Editing an antibody Fv against a phage protein

The target is a phage protein, or one domain of it: MKIKPIASNMTELTVPNAVVLFSYETPVACESNGTYYRTEYKWSQTTTRHINKWLDGVVAEIKPQEFFNNLVGA

The starting antibody Fv, numbered sequentially along each chain: VH: EVQLQQSGPDLVKPGASVKISCKTSGYTFTDYAIHWVKQSHGKSLEWIGGINVLVDRTSYNQKFKDKATMTVDKSSSTGYMELRSLTSEDSAVYYCTRKDFDDYGYLGSIYWGQGTLVTVSS VL: DIQMTQTTSSLSASLGDRVTITCSASQGISNALNWYQQKPDGTVKLLIYYASKLASGVPSRFSGSGSGTDYSLTISNLEPEDIATYYCQQFYKRPWTFGGGTKLEIK

Predicted structure:
Amino acid sequence: MKIKPIASNMTELTVPNAVVLFSYETPVACESNGTYYRTEYKWSQTTTRHINKWLDGVVAEIKPQEFFNNLVGA
Amino acid sequence: EVQLQQSGPDLVKPGASVKISCKTSGYTFTDYAIHWVKQSHGKSLEWIGGINVLVDRTSYNQKFKDKATMTVDKSSSTGYMELRSLTSEDSAVYYCTRKDFDDYGYLGSIYWGQGTLVTVSS
Amino acid sequence: DIQMTQTTSSLSASLGDRVTITCSASQGISNALNWYQQKPDGTVKLLIYYASKLASGVPSRFSGSGSGTDYSLTISNLEPEDIATYYCQQFYKRPWTFGGGTKLEIK
């Protein structure tokens, strides 16, 4: 498990099977085995911008927020 | 006034390398990615790849993975692309672009450099 | 890779005409499609993103439409500054790919 600050209120968490983007304290996107995923829940405009900058135009599969919570044991 | 200013045209010999620069201004360099596009004479545009400066992530079109190396220098707000082992098929205009985003990430490249002509001659 | 096809490579039209340029994808791309304009001097400008959304600063005589695999760019009331080559580009799946371009000439 490795924590990497990216920018103000943006953090990457590396777990065994994924790299997870946190916006503030919430897991909101991830990459696993070359596939990108993003939360279907709209937290805020700022969180949306964090996800979009992190994805950089990669089309991500949409998943329920619970999917991301489960990746990080929340 | 976002601007992407590319280095000037280059005439190079086969087998050599060339490094194209893309100096940016008018925005926070680390907030956006730099993408590169090739346009061969009489042909369409091809996406080479991009570097997401915010997260230090590089993505290549597999076609160009062994040809191009993209880097950035954050202190000068400049992106670079090096093309190696040049052949006549690498003769083209190369563009750098900055991709922008709406709330859903659905936005194209609004800002383009002026292009850099690379000519490979024997 | 997703192949983008613009079957019309060159098009002639008169000033004031309504012009439609088409683009098709080798698979559905869910409106993840942009239209770019390249002027004869090489300058490239985003016109339309996400199939139908007008980019900032682009005149309203430009519009985009389509869905699935079939998309189009329409220019109403053609003006001299519209002499250019027009490219569609999908961003549904990397590598991002462009159509072959449609060169618009004023006759």
């Amino acid at each position: 498990m490795k924590i990497k600050p990216i920018a103000s209120n943006m953090t990457e968490l590396t777990v065994p099977n994924a790299v997870v983007l946190f916006s503030y304290e919430t897991p909101v996107a991830c990459e696993s085995n070359g596939t990108y995923y993003r939360t279907e829940y709209k937290w805020s405009q700022t969180t949306t911008r964090h996800i979009n900058k992190w994805l950089d135009g990669v089309v991500a599969e949409i998943k329920p927020q619970e999917f991301f919570n489960n990746l990080v044991g929340a | 006034e976002v601007q992407l200013q590319q280095s000037g045209p280059d005439l190079v010999k086969p087998g050599a390398s060339v490094k194209i620069s893309c100096k940016t201004s008018g925005y926070t360099f680390t907030d956006y990615a730099i993408h590169w596009v090739k346009q061969s004479h009489g042909k369409s545009l091809e996406w080479i790849g991009g570097i997401n400066v915010l997260v230090d992530r590089t993505s290549y079109n597999q076609k160009f993975k062994d040809k191009a190396t993209m880097t950035v220098d954050k202190s000068s707000s400049t992106g670079y692309m090096e093309l190696r082992s040049l052949t006549s098929e690498d003769s083209a205009v190369y563009y750098c672009t900055r991709k922008d985003f709406d709330d859903y990430g659905y936005l194209g490249s609004i800002y383009w450099g002026q292009g850099t002509l690379v000519t490979v001659s024997s | 890779d997703i192949q983008m096809t613009q079957t019309t490579s060159s098009l002639s039209a008169s000033l004031g005409d309504r012009v439609t340029i088409t683009c098709s994808a080798s698979q559905g791309i869910s409106n993840a499609l942009n239209w770019y304009q390249q002027k004869p001097d090489g300058t490239v400008k985003l016109l339309i993103y996400y199939a139908s959304k007008l980019a900032s600063g682009v005149p309203s005589r430009f519009s985009g439409s389509g869905s699935g695999t079939d998309y189009s760019l329409t220019i109403s009331n053609l003006e001299p500054e519209d002499i250019a080559t027009y490219y569609c580009q999908q961003f549904y799946k990397r590598p991002w790919t462009f159509g072959g371009g449609t060169k618009l000439e004023i006759k």

Every structure and binding outcome described here is a computational prediction, not a measurement.

Round 1. The edit is heavy Gly105 to Thr, at a position that grazes target Asn52. The predicted effect is negative. Thr adds no contact, and although heavy Phe101 gains packing on target Lys53, heavy Asp31 loses its salt bridge to that lysine. A side chain here may disturb the loop.

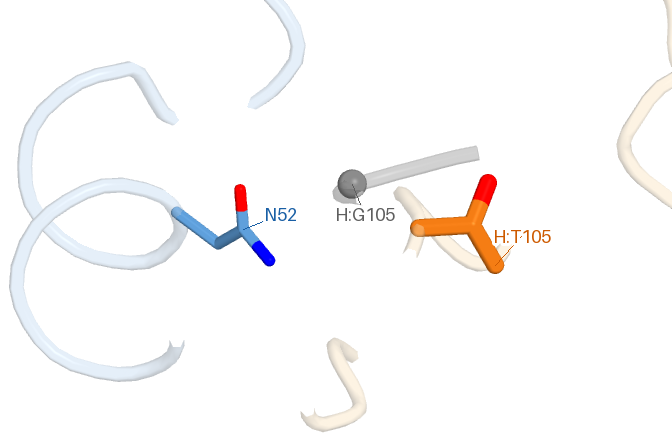
Heavy Gly105 to Thr beside target Asn52, with the old residue gray, the new one orange and the target blue. These views use one predicted model apiece and draw its polar contacts as dashes; some don't hold up in repeat predictions, and the text doesn't count them.

Round 2. Heavy His35 to Tyr, heavy Phe101 to Ile and light Arg94 to His come together. All three originals meet target Asp56, by hydrogen bond, packing and salt bridge respectively. The predicted effect is strongly negative. No reliable pose emerges, plausibly because that aspartate has three partners altered at once.

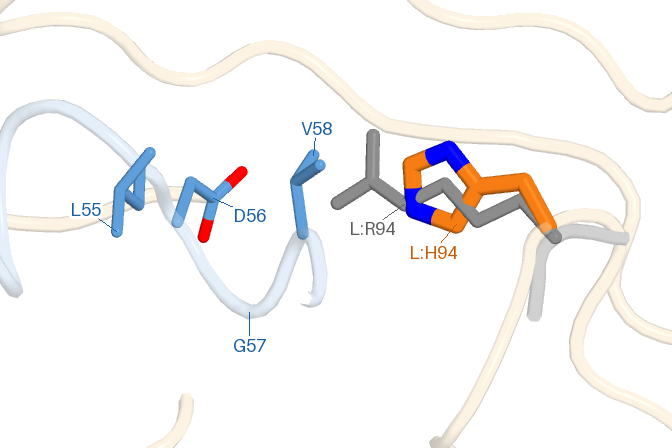
Light Arg94 to His, overlaid on the reference pose, with target Leu55 through Val58.

Round 3. The edits are heavy Leu54 to Val, heavy Asp103 to Lys and light Phe91 to Ser. Leu54 rests against target Ile6, Met10 and Lys53, while the others make only glancing contact. The predicted effect is negative. The pose is uncertain, so lost hydrophobic bulk and reversed charge are only candidate causes.

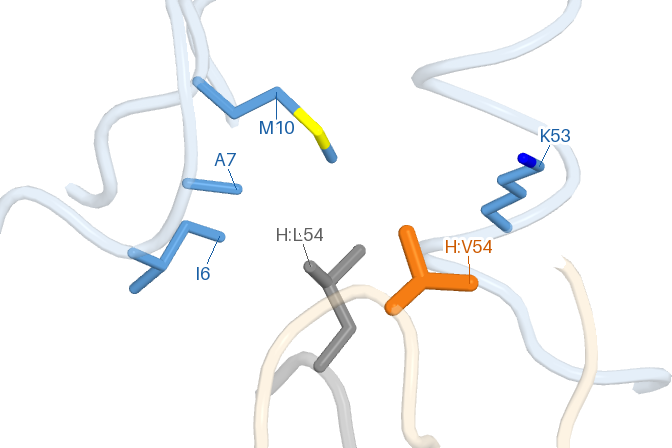
Heavy Leu54 to Val among target Ile6, Ala7, Met10 and Lys53.

Round 4. Heavy Leu54 to Tyr revisits that patch, alongside heavy Asp103 to Glu and Gly105 to Asp, both loosely touching target Asn52. Again the predicted effect is negative. Tyr trades target Ile6 for Ala7, Glu packs against target Gln45, and further contacts appear elsewhere. These gains do not explain the result.

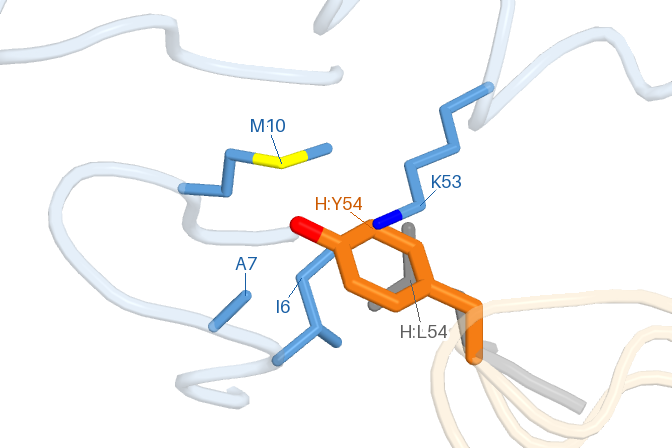
Heavy Leu54 to Tyr with target Ile6, Ala7, Met10 and Lys53.

Round 5. This round combines heavy Asp102 to Pro, heavy Asp103 to Gln and light Phe91 to Leu. Only Asp102 has a definite contact, a hydrogen bond from its backbone to target Asn52. A strongly negative predicted effect follows, with no dependable pose. Proline restricts the backbone and lacks an amide hydrogen, so it may distort the loop, but it is not tested alone.

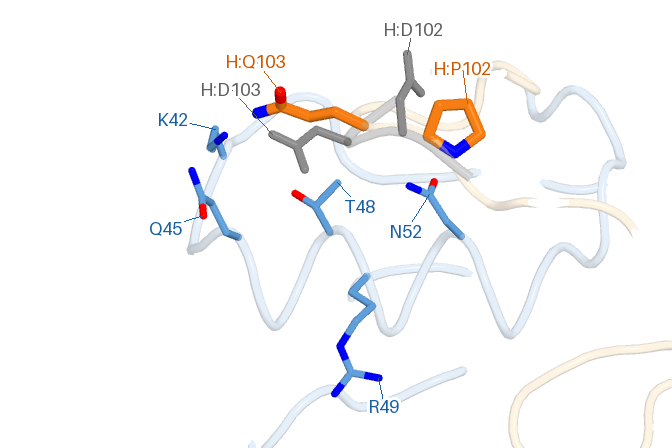
Heavy Asp102 to Pro and Asp103 to Gln near target Gln45, Arg49 and Asn52.

Round 6. Light Phe91 to Trp enlarges a ring that brushes target Gly57 and Val59. The predicted effect is negative. Trp engages them no more closely. Elsewhere, heavy Asp31 loses its salt bridge while heavy Asp56 gains one with target Lys4, leaving no clear cause.

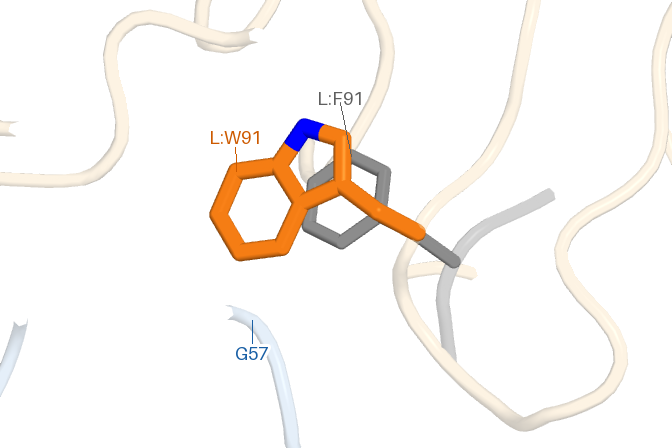
Light Phe91 to Trp beside target Gly57.

Round 7. The heavy chain takes Asp31 to Pro, His35 to Asp and Tyr104 to Phe. Asp31 pairs with target Lys53, His35 hydrogen-bonds to target Asp56, and Tyr104 skims target Arg38 and Asn52. The predicted effect comes out negative. Both polar contacts vanish, which probably outweighs gains elsewhere, and the new acid may repel target Asp56.

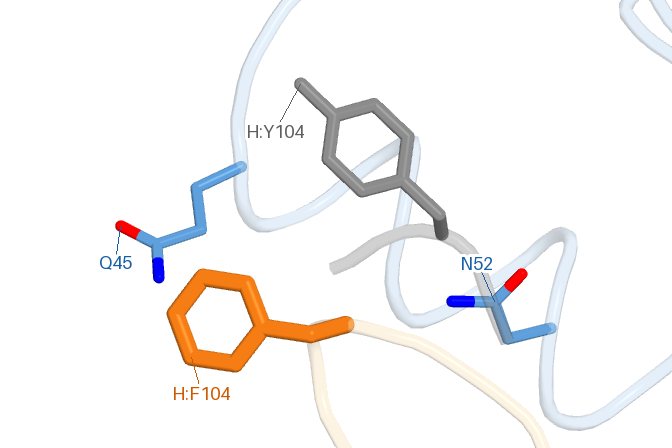
Heavy Tyr104 to Phe with target Gln45 and Asn52.

Round 8. Heavy Asp31 to Glu joins heavy Val53 to Ile and light Lys53 to Asn. Only Asp31 steadily contacts the target, through its salt bridge. The predicted effect is positive, and this variant replaces the starting design as the reference. Glu keeps the bridge to target Lys53, and heavy Val55 now packs against target Trp54. Nearby heavy Ile53 might adjust that loop, though no edit is isolated.

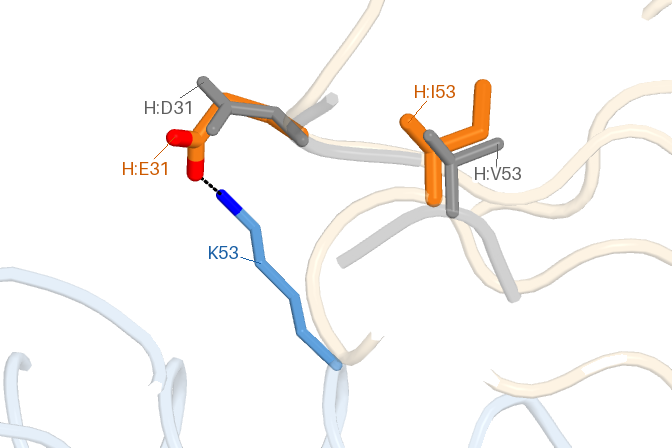
Heavy Asp31 to Glu and Val53 to Ile with target Lys53.

Round 9. The edits are heavy Lys99 to Gly, light Ala32 to Tyr and light Phe91 to Trp. In the reference, Lys99 grazes target Asp56 and Gly57, while Ala32 brushes target Val59 and Phe91 packs against it. With a positive predicted effect, all three edits enter the reference. Both new rings lie against target Val59, and heavy Ala33 and Asn52 close onto target Asp56. Since Trp91 alone is unfavorable in round 6, it either depends on its surroundings or is carried by the other edits.

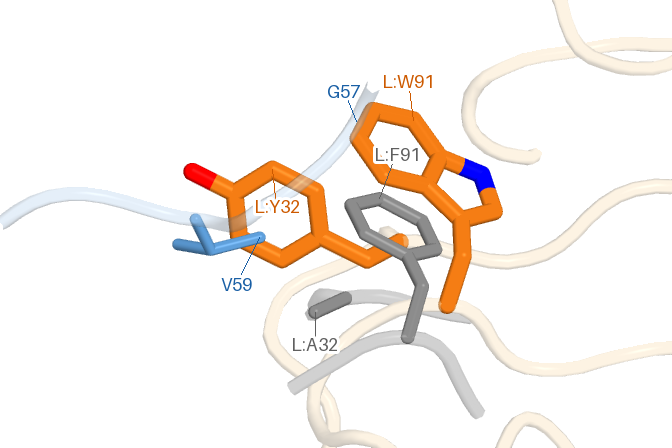
Light Phe91 to Trp and Ala32 to Tyr with target Gly57 and Val59.

Round 10. Heavy Asp56 to Gln, Arg57 to Trp and Asp103 to Ser are combined. Heavy Asp56 skims target Lys4, Arg57 hydrogen-bonds to target Tyr36 and the target Trp54 backbone, and Asp103 now pairs with target Arg49. The predicted effect is strongly negative. The pose becomes unreliable, perhaps because Trp and Ser cannot reproduce those polar links.

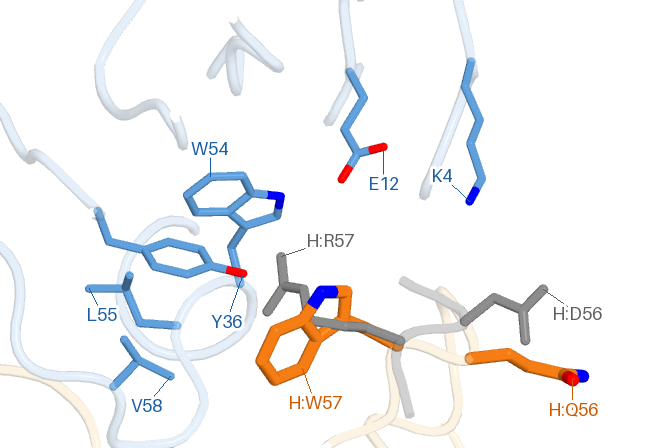
Heavy Arg57 to Trp and Asp56 to Gln, overlaid on the reference pose, near target Lys4, Tyr36 and Trp54.

Round 11. Heavy Leu107 to Ile alters a residue with no stable target contact. The predicted effect is positive, and the reference takes the edit. Ile also stays off the target, but heavy Phe101 regains target Asp56, and the backbones of heavy Glu31 and Asp103 hydrogen-bond to target Lys53 and Gln45. Their salt bridges go, as does heavy Asp102's hydrogen bond. Branching nearer the backbone may reshape the loop.

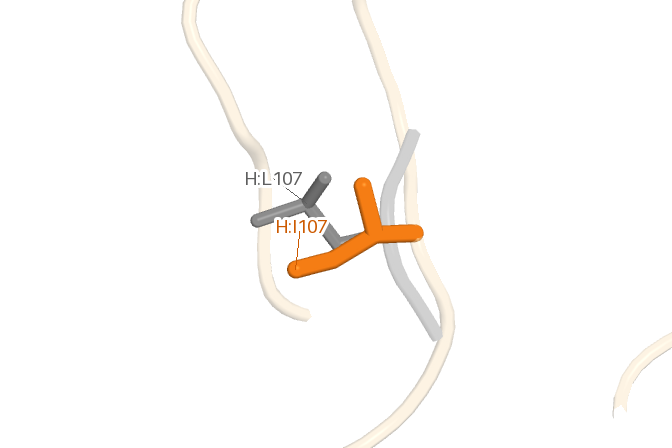
Heavy Leu107 to Ile, with no target residue near enough to draw.

Round 12. The heavy edits are Glu31 to Gly, Asn52 to Lys and Tyr106 to Arg. Glu31 bonds to target Lys53, heavy Asn52 hydrogen-bonds to the backbone of target Lys53 and Trp54, and Tyr106 covers target Asp56 and Gly57. The predicted effect is negative by a wide margin. No trustworthy pose remains; long cations may fit poorly at these close contacts.

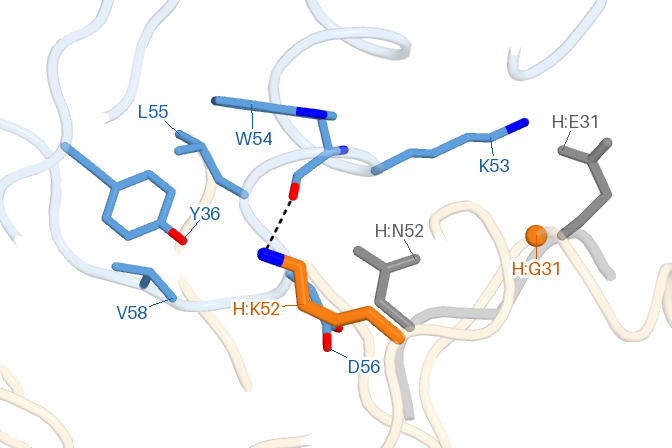
Heavy Asn52 to Lys and Glu31 to Gly near target Lys53, Trp54 and Asp56.

Round 13. Heavy Tyr106 to Thr changes only the ring lying over target Asp56 and Gly57. Its predicted effect is strongly negative. Thr makes no lasting contact, and heavy Asp103 and Tyr104 lose their backbone hydrogen bonds to the target. The ring seems both to cover the target and to brace its own loop.

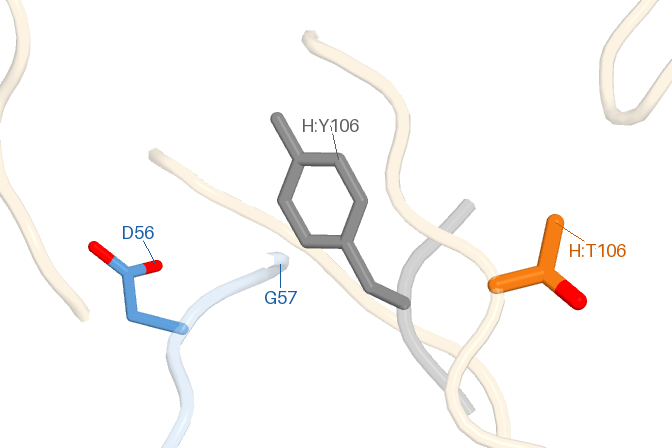
Heavy Tyr106 to Thr with target Asp56 and Gly57.

Round 14. Heavy Glu31 to Asp, heavy Ala33 to Ser and light Trp96 to Phe alter the partners of target Lys53, Asp56 and Gly57 respectively. A large negative effect is predicted. Asp forms a salt bridge with target Lys53 and Ser hydrogen-bonds to target Asp56, but heavy His35 loses its bond there and Phe scarcely reaches target Gly57. The new polar contacts apparently fail to repay the losses.

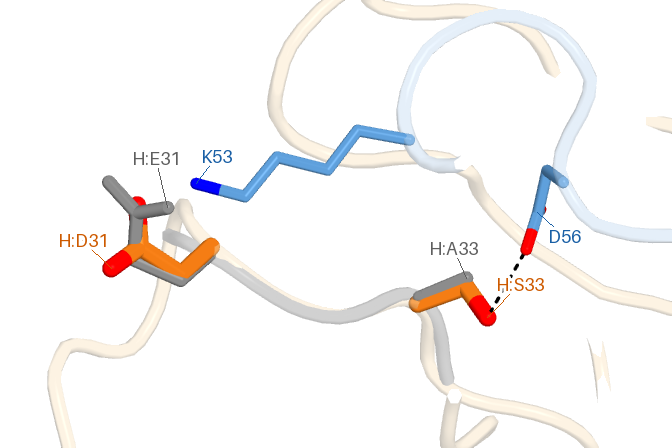
Heavy Glu31 to Asp and Ala33 to Ser with target Lys53 and Asp56.

Round 15. Heavy Tyr106 to Asp places an acid where the ring meets target Asp56 and Gly57. The predicted effect is strongly negative. The new residue keeps only target Gly57, and heavy Phe101 also leaves target Asp56. Charge repulsion may contribute, but neutral Thr also fares badly, so the missing ring is the likelier shared cause.

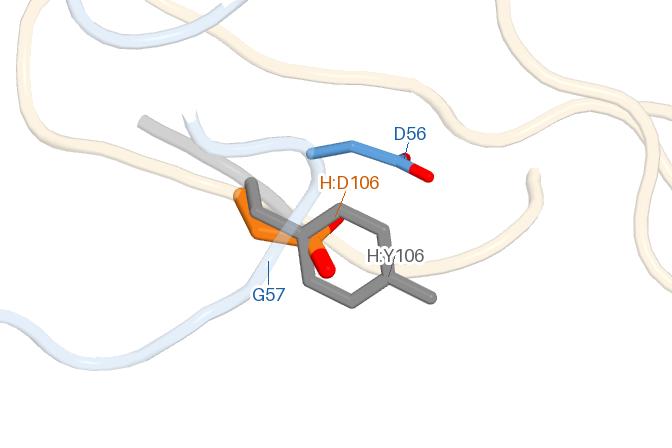
Heavy Tyr106 to Asp with target Asp56 and Gly57.

Round 16. Heavy Arg57 to Phe comes with heavy Gly99 to Thr and Gly105 to Arg. Arg57 leans on target Tyr36 and bonds to the target Trp54 backbone, while the glycines graze target Asp56 and Asn52. Here the predicted effect is negative. Thr gains a hydrogen bond to target Asp56, Arg105 adds nothing, and Phe merely skims target Tyr36. Losing Arg57's contacts may outweigh the gain.

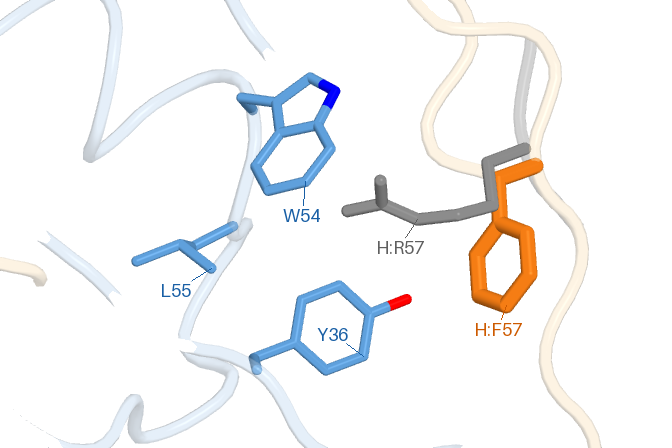
Heavy Arg57 to Phe with target Tyr36, Trp54 and Leu55.

Round 17. The edits are heavy Val55 to Ala, light Tyr32 to Ala and light Trp91 to Phe. Val55 packs against target Ile6 and Trp54, and both rings against target Val59. The predicted effect is strongly negative. Ala55 makes only faint contact and neither light position holds target Val59, suggesting that the smaller side chains leave both hydrophobic patches poorly covered.

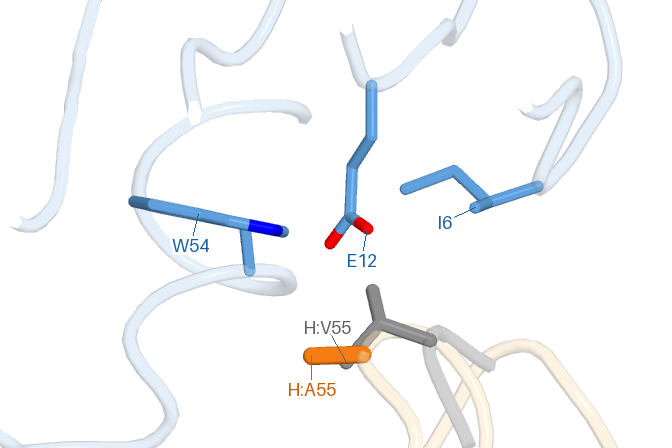
Heavy Val55 to Ala with target Ile6, Glu12 and Trp54.

The best design is the reference from round 11, whose predicted improvement over the start is large. It carries heavy Asp31 to Glu, Val53 to Ile, Lys99 to Gly and Leu107 to Ile, with light Ala32 to Tyr, Lys53 to Asn and Phe91 to Trp.

Its sequence is: VH: EVQLQQSGPDLVKPGASVKISCKTSGYTFTEYAIHWVKQSHGKSLEWIGGINILVDRTSYNQKFKDKATMTVDKSSSTGYMELRSLTSEDSAVYYCTRGDFDDYGYIGSIYWGQGTLVTVSS VL: DIQMTQTTSSLSASLGDRVTITCSASQGISNYLNWYQQKPDGTVKLLIYYASNLASGVPSRFSGSGSGTDYSLTISNLEPEDIATYYCQQWYKRPWTFGGGTKLEIK

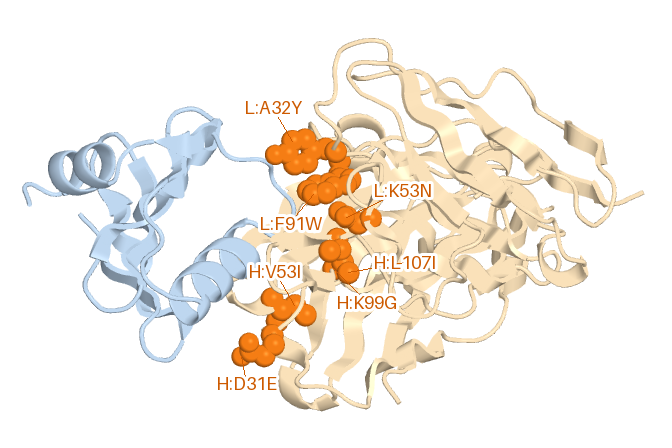
The final complex, with the target pale blue, the binder pale orange and side chains that differ from the start as orange spheres.

The predictions favor a binder that encloses target Asn52 through Val59, especially Asp56. That acid takes a hydrogen bond from heavy His35 and a salt bridge from light Arg94, with small heavy Ala33 and aromatic heavy Phe101 and Tyr106 packed around it. Heavy Asn52 and Arg57 supply polar side chains for the neighboring target backbone. On one flank, aliphatic heavy Leu54 and Val55 cover target Ile6, Met10 and Trp54; on the other, the large rings of light Tyr32, Trp91 and Trp96 cover target Gly57 and Val59.

Single edits give the clearest predicted preferences: Tyr at heavy 106, Ile over Leu at heavy 107, and Gly over Thr at heavy 105. The rest draws mostly on grouped edits and is less certain. The predictions disfavor shrinking the hydrophobic contacts, placing acids beside target Asp56, and giving up its established partners, even when a new hydrogen bond appears in return.